# Tuning a minibinder against 4-hydroxy-3-methylbut-2-enyl diphosphate reductase

The target is 4-hydroxy-3-methylbut-2-enyl diphosphate reductase.

Target sequence: MKLWEYVDKNVRLVLSDGTSIVGKVIDWFDGYDLDGYDEIVIDDYSYSESSIKEIEIVKGEQLNSRKEV

Starting binder sequence: SARERRIMISLAVRGFERLALKEARGRPLSPEQARFLSLMRRIMREKPMSDLSDGEYERVRRVYLAYKRAEPAERAAAQ

Folding the sequences together gives this model.
């Protein structure tokens, strides 16, 4: 997964535990050089590539909620 | 804004910690990575990141973004 391609994009993120997050990706961090997983940052939270089941860019959508319960 | 500045500082600290670890493991840093790491070490030796002047913040922001802008191409070249 090329997580750096999602920076500055609004995404729908589905985690392996079934949680769904909608928000703008503001940065990514390379984990490969540290023998780990890449990460993306949405708002104040980081999400490891190992926890991401799906990620898709959403268009025309504004942030309506930072988390789903 | 204050929120944007807090988020940018948080990202810079995380980038610093990761690059410091990369260096400690003996892995080469790009010129942009080395420049950012050097700047952060100099600043953090003297003051908490919460105490940056506006000029220091803008320099951290500019150097951080230069490092991050170069990173995707460097990752693709390394694969």
């Amino acid at each position: 997964m090329k997580l750096w391609e999602y920076v500055d994009k609004n995404v729908r993120l589905v985690l392996s535990d079934g949680t769904s997050i909608v928000g703008k990706v503001i940065d990514w961090f390379d984990g490969y050089d540290l023998d780990g997983y890449d990460e993306i940052v949405i708002d104040d939270y980081s999400y490891s590539e190992s926890s991401i089941k799906e990620i898709e860019i959403v268009k025309g959508e504004q942030l309506n909620s930072r988390k789903e319960v | 804004s204050a929120r944007e500045r807090r988020i940018m500082i948080s990202l810079a600290v995380r980038g610093f910690e990761r690059l410091a670890l990369k260096e400690a493991r003996g892995r080469p840093l790009s010129p942009e990575q080395a420049r950012f790491l050097s700047l952060m070490r100099r600043i953090m030796r003297e003051k908490p990141m919460s105490d940056l002047s506006d000029g220091e913040y803008e320099r951290v922001r500019r150097v951080y973004l230069a490092y991050k802008r170069a990173e995707p191409a460097e990752r693709a070249a390394a694969q």

All structures here are computed rather than measured, so read every effect on binding as a prediction.

## Helices 1 and 3 along the target's Asp27 to Leu34 stretch

Does Arg18Phe/Glu71Ile give the binder better affinity than the starting sequence has? No, predicted affinity is poorer, and the start remains the parent sequence. In helix 1, binder Arg18 lies against target Phe29 and Leu34, hydrogen-bonds to the Asp30 backbone and forms a salt bridge with Glu39. Phenylalanine touches target Asp30 and Leu34 but cannot make those polar links. In helix 3, Ile71 meets target Trp4 and Trp28, while binder Pro72 loses them. Either mutation could be responsible.

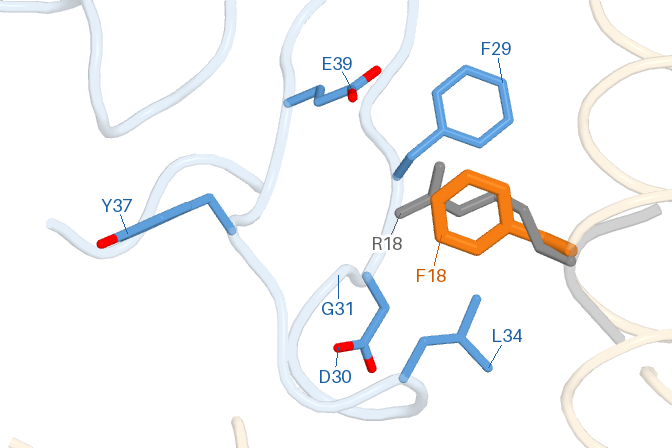
Arg18Phe near target Phe29, Asp30, Leu34 and Glu39, with the old side chain gray, the new one orange and target residues blue. Here and below, any dashes link polar atoms that lie close in one sampled model; the text counts only contacts that most of the models share.

In which direction, if any, does binding move with Arg14Gln/Leu21Gln/Tyr64Leu? It is predicted to fall steeply. In the parent sequence, Arg14 rests on target Phe29, pairs with Glu39 and hydrogen-bonds to Ser46. Binder Leu21 covers target Leu34, and binder Tyr64 hydrogen-bonds to target Asp27. The mutant cannot be placed reliably, so blaming the lost charge or hydrophobic contact is only an inference.

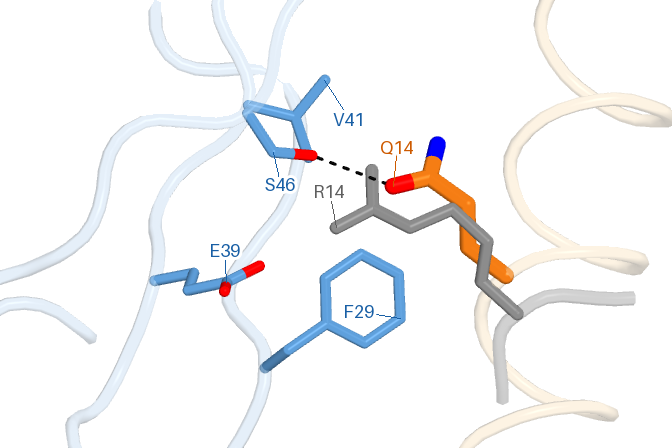
Arg14Gln beside target Phe29, Glu39, Val41 and Ser46.

## Around the target's Asp30 and Asp33

Would you expect Lys22Glu/Glu71Asp/Arg75Gln to help the binder engage the target? No, it is predicted to hinder engagement severely. Binder Lys22 normally pairs with target Asp33, and binder Arg75 with target Asp30 and Asp38. The mutations reverse the first charge, erase the second and keep an acid at position 71. No dependable complex emerges, plausibly because this acidic surface needs positive partners.

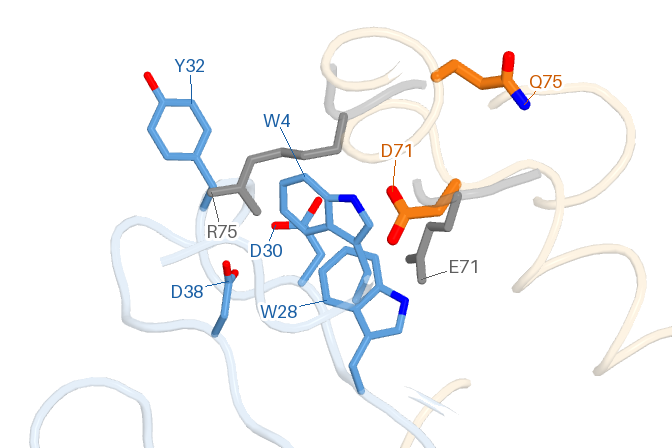
Arg75Gln and Glu71Asp, overlaid on the parent's pose, with target Trp4, Trp28, Asp30, Tyr32 and Asp38.

What is the binding consequence of Gln33Lys/Arg42Glu/Glu71Thr? Predicted binding is enhanced, and this mutant becomes the parent sequence. In helix 2, Gln33 has no lasting contact, whereas lysine there forms salt bridges with target Asp30 and Asp33. Binder Thr71 keeps the contact with target Trp28 and removes a negative charge beside Asp30. Binder position 42 stays off the interface. Added attraction and relieved repulsion may both contribute.

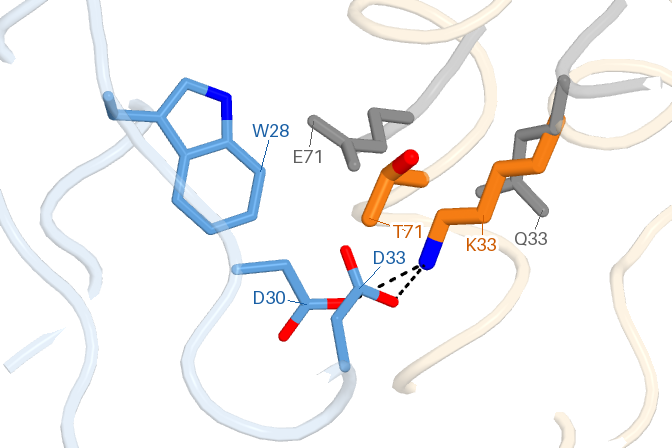
Glu71Thr and Gln33Lys with target Trp28, Asp30 and Asp33.

Does Leu21Phe/Arg75Leu/Gln79Arg reduce the binder's affinity? Yes, predicted affinity drops greatly, and the mutant has no trustworthy placement. Binder Arg75 combines packing against target Trp4 and Tyr32 with salt bridges to Asp30 and Asp38, and leucine could supply only the packing. A new arginine at the binder's end, where Gln79 grazes target Tyr32, does not rescue the mutant. The bulkier Phe21 may also matter.

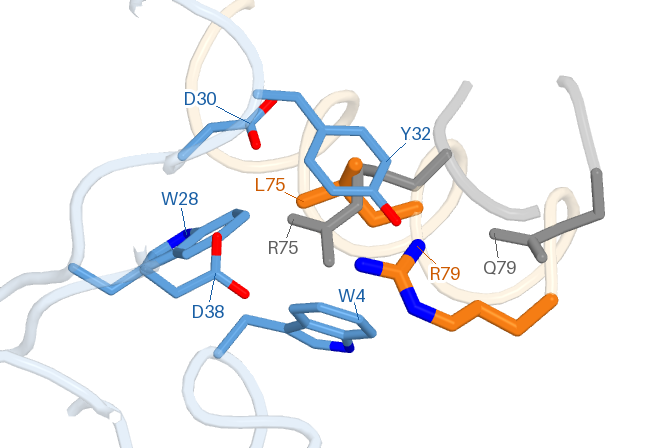
Arg75Leu and Gln79Arg, overlaid on the parent's pose, near target Trp4, Asp30, Tyr32 and Asp38.

Does Ile7Glu/Leu21Met/Arg75Tyr give better affinity than the parent sequence has? No, computed affinity is far poorer. Tyrosine might suit the target's aromatic residues, but it cannot replace the salt bridges of binder Arg75. The mutant also puts an acid where binder Ile7 brushes target Ile26, and a more flexible chain opposite target Leu34. With its bound arrangement uncertain, these remain possible causes only.

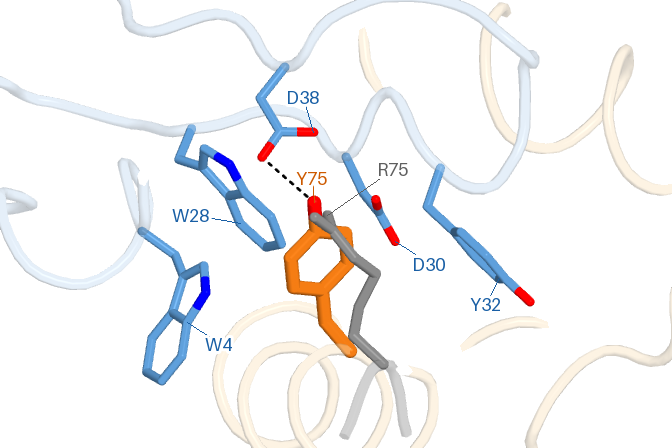
Arg75Tyr among target Trp4, Trp28, Asp30, Tyr32 and Asp38.

Which way does binding go with Leu19Arg/Lys22Ser/Lys33Trp? Sharply downward, according to the prediction. Binder Lys22 and Lys33 both pair with target Asp33, and neither serine nor tryptophan carries a charge. Arginine at binder position 19, where leucine only skims that aspartate, apparently cannot compensate, although there is no reliable complex to inspect.

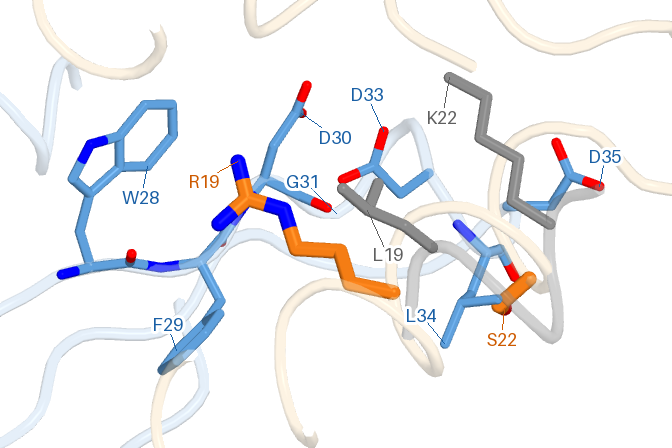
Leu19Arg and Lys22Ser, overlaid on the parent's pose, near target Asp30, Asp33, Leu34 and Asp35.

## Around the target's Asp27 and Phe29

Should Leu11Phe/Arg14Lys help the binder engage the target? No, it is expected to be a major hindrance. In helix 1, Leu11 fits against target Asp27, Phe29 and Val41, while binder Arg14 reaches target Phe29, Glu39 and Ser46. Both swaps look conservative, yet the mutant finds no convincing pose. Perhaps the ring is too bulky, or lysine cannot reproduce the hydrogen bonding of arginine's broad, flat tip.

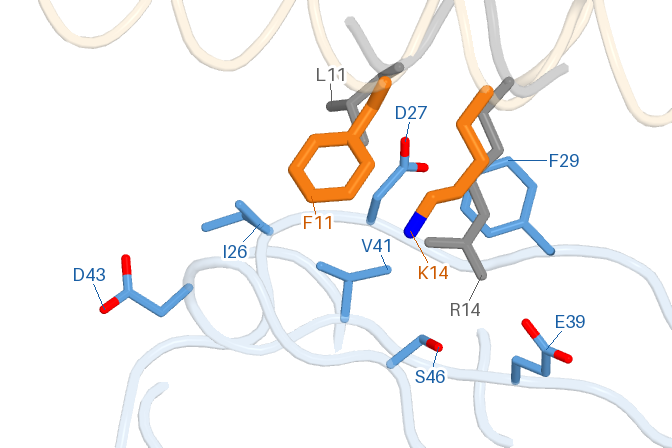
Leu11Phe and Arg14Lys with target Asp27, Phe29, Glu39, Val41 and Ser46.

How would you sum up the effect of Glu46Arg/Leu65Arg/Arg69Ala? Modelled binding is enhanced, and all three mutations are carried forward. In helix 3, Leu65 makes no stable contact, but the longer, positive arginine forms a salt bridge with target Asp27. Binder positions 46 and 69 make no steady contact before or after. The new bridge is a likely contributor, as is a more positive charge overall.

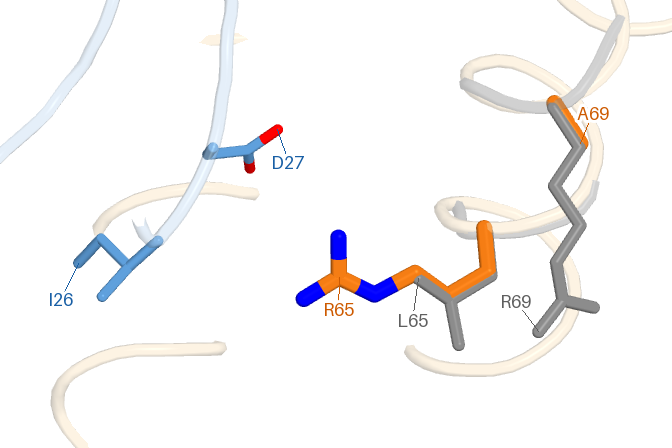
Leu65Arg and Arg69Ala with target Ile26 and Asp27.

Does Leu11Val/Lys33Arg/Pro72Tyr lower affinity for the target? Yes, by a large predicted margin. The shorter Val11 still touches target Asp27 but no longer reaches Phe29 or Val41. Binder Arg33, though still positive, loses the lysine's bridges to target Asp30 and Asp33. Binder Tyr72 rests on target Trp4 and Trp28 as proline does, so the losses at positions 11 and 33 seem the likelier causes.

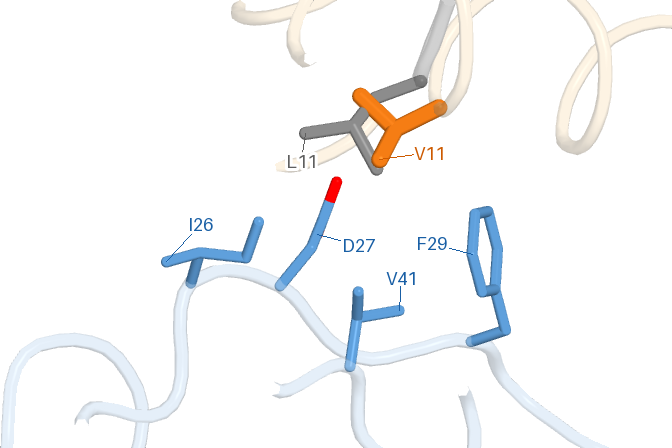
Leu11Val beside target Ile26, Asp27, Phe29 and Val41.

Does Arg18Glu/Leu19Ser/Tyr67His improve on the affinity of the parent sequence? No, predicted affinity is much poorer, with no well-defined complex. Binder Arg18 lies across target Phe29 and Leu34 and donates a hydrogen bond to the Asp30 backbone. Glutamate cannot donate that bond and brings negative charge to an acidic patch. Binder Leu19 and Tyr67 touch the target only lightly, making position 18 the main suspect.

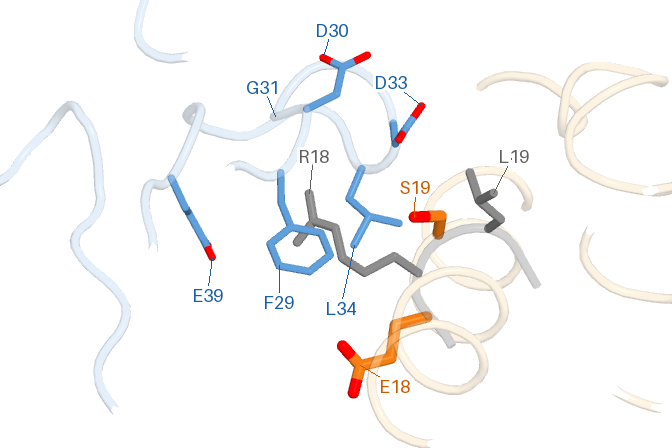
Arg18Glu and Leu19Ser, overlaid on the parent's pose, with target Phe29, Asp30, Asp33, Leu34 and Glu39.

In which direction does Tyr64Asn/Glu74Arg shift binding? Upward: predicted binding improves, and this becomes the parent sequence. Binder Tyr64 gives up its packing and hydrogen bond with target Asp27, and neither new helix 3 residue holds a contact. Elsewhere, binder Leu11 gains target Ile26 and binder Leu19 settles against target Asp33, while other contacts lapse. The contacts do not clearly explain the gain, though added positive charge may help.

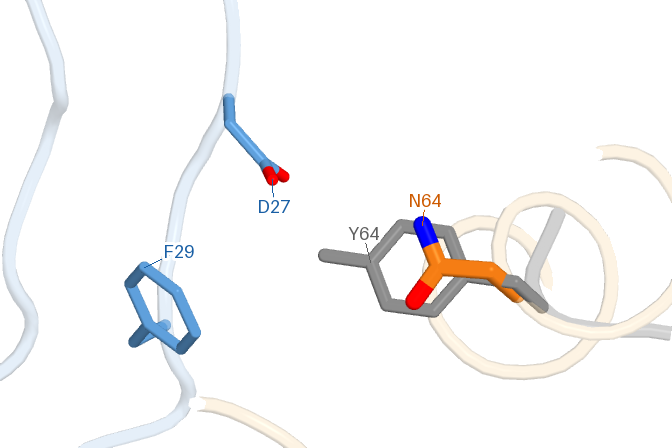
Tyr64Asn near target Asp27 and Phe29.

## The target's aromatic residues and Leu34

Would you expect Leu11Arg/Arg75Lys to aid engagement? No, modelled engagement is far weaker. Binder Arg11 gains a salt bridge with target Asp27 but abandons Phe29 and Val41. Binder Lys75 keeps target Trp4 and Asp30 while losing Tyr32 and Asp38. A new charge pair apparently cannot repay these combined losses.

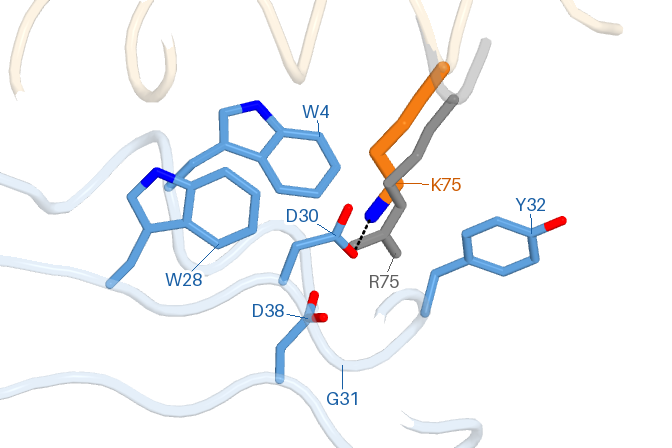
Arg75Lys with target Trp4, Asp30, Tyr32 and Asp38.

What does Leu21Trp/Lys22His do to binding? Predicted binding is greatly reduced. Both helix 1 rings find contacts, Trp21 with target Asp33 and Leu34, and His22 with target Tyr32 and Asp33. However, the salt bridge from binder position 22 disappears, and binder Arg75 loses target Tyr32. Ring packing seems a poor exchange for those interactions.

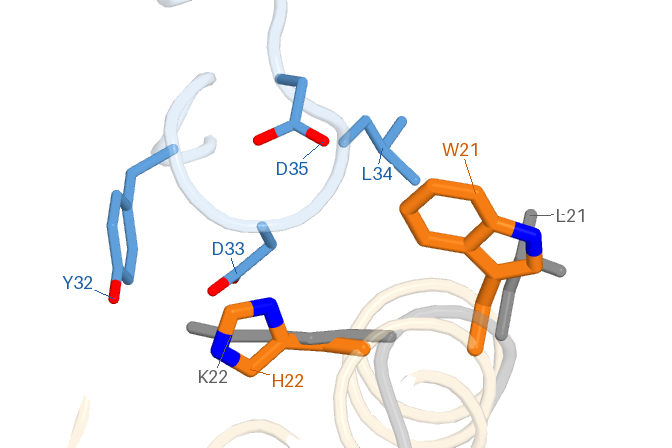
Lys22His and Leu21Trp beside target Tyr32, Asp33, Leu34 and Asp35.

Does Lys33Leu/Lys68Tyr/Thr71Glu reduce affinity? Yes, computed affinity falls a long way. In helix 3, Lys68 pairs with target Asp27 and hydrogen-bonds to the Trp28 backbone. The mutant removes this charge and that of binder Lys33, then restores an acid near target Asp30. Its placement is unresolved, but all three mutations plausibly weaken the charge match.

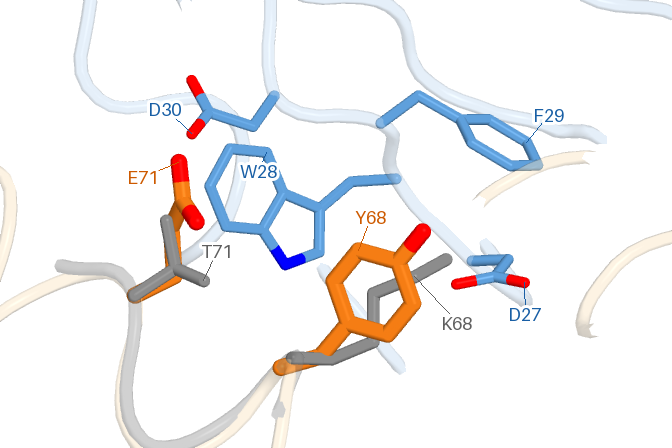
Lys68Tyr and Thr71Glu, overlaid on the parent's pose, with target Asp27, Trp28, Phe29 and Asp30.

Does Arg14Tyr/Arg25Tyr/Lys33His have better affinity than the parent sequence? No, it is predicted to be far poorer. Binder Tyr14 keeps target Phe29 and hydrogen-bonds to Glu39 in place of Ser46. Binder Tyr25 leans on target Leu34, which binder Leu21 now loses, and binder His33 makes no bridge to target Asp30 or Asp33. Shedding so much positive charge probably outweighs the new contacts.

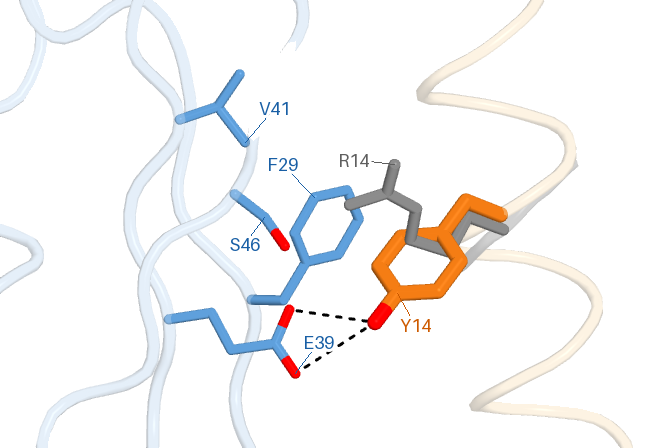
Arg14Tyr near target Phe29, Glu39, Val41 and Ser46.

Which way does Gly15Ala/Leu21Tyr/Arg75Lys move binding? Far downward in the prediction, so the parent sequence stays. Binder Ala15, like glycine, only grazes target Phe29, and binder Tyr21 still meets target Leu34. Binder Lys75 retains the bridges to target Asp30 and Asp38 and trades Tyr32 for Trp28. These modest contact changes do not explain so large a loss.

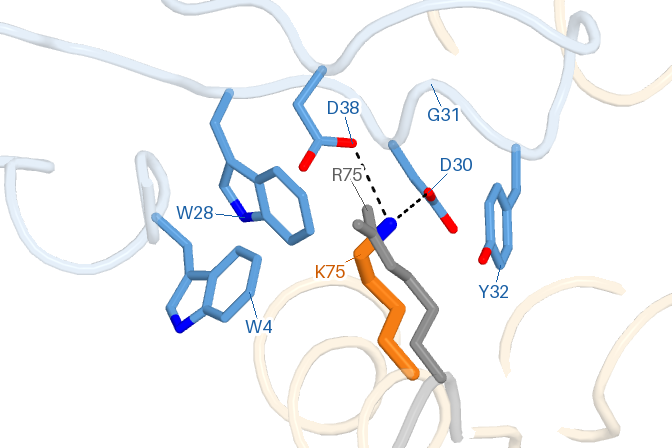
Arg75Lys among target Trp4, Trp28, Asp30, Tyr32 and Asp38.

## The whole interface

The best design carries Gln33Lys/Arg42Glu/Glu46Arg/Tyr64Asn/Leu65Arg/Arg69Ala/Glu71Thr/Glu74Arg. It is predicted to bind far better than the start, with a confidently modelled interface.

Final binder sequence: SARERRIMISLAVRGFERLALKEARGRPLSPEKARFLSLMREIMRRKPMSDLSDGEYERVRRVNRAYKAATPARRAAAQ

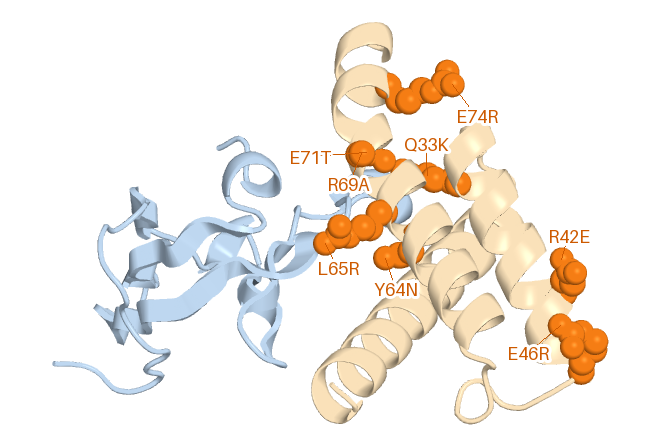
The final complex, with the target pale blue, the binder pale orange and side chains that differ from the start as orange spheres.

The predictions favor a binder that meets this target's acids with well-placed positive side chains: Arg18 for target Glu39, Lys22 for Asp33, Arg27 for Asp35, Lys33 for Asp30 and Asp33, Lys68 for Asp27, and Arg75 for Asp30 and Asp38. Binder Arg65 reaches target Asp27 when introduced, although that bridge is not among the final design's main contacts. Arginine appears to suit binder positions 14, 18 and 75, where it both makes polar links and lies against aromatic rings.

Between these charges, the predictions favor moderately sized side chains for packing. Binder Leu11 covers target Ile26, Asp27, Phe29 and Val41, while binder Leu19 and Leu21 meet target Asp33 and Leu34 respectively. The binder's neutral Thr71 sits against target Trp28 and Asp30, and its Pro72 against target Trp4 and Trp28.

The predictions disfavor acids facing the target's aspartates, removal of the bridging lysines and aromatic replacements for binder Leu21. Even swaps between lysine and arginine at binder positions 14, 33 and 75 appear only in mutants with much poorer predicted binding. Because every mutant combines mutations, each of these preferences is an inference rather than an isolated effect.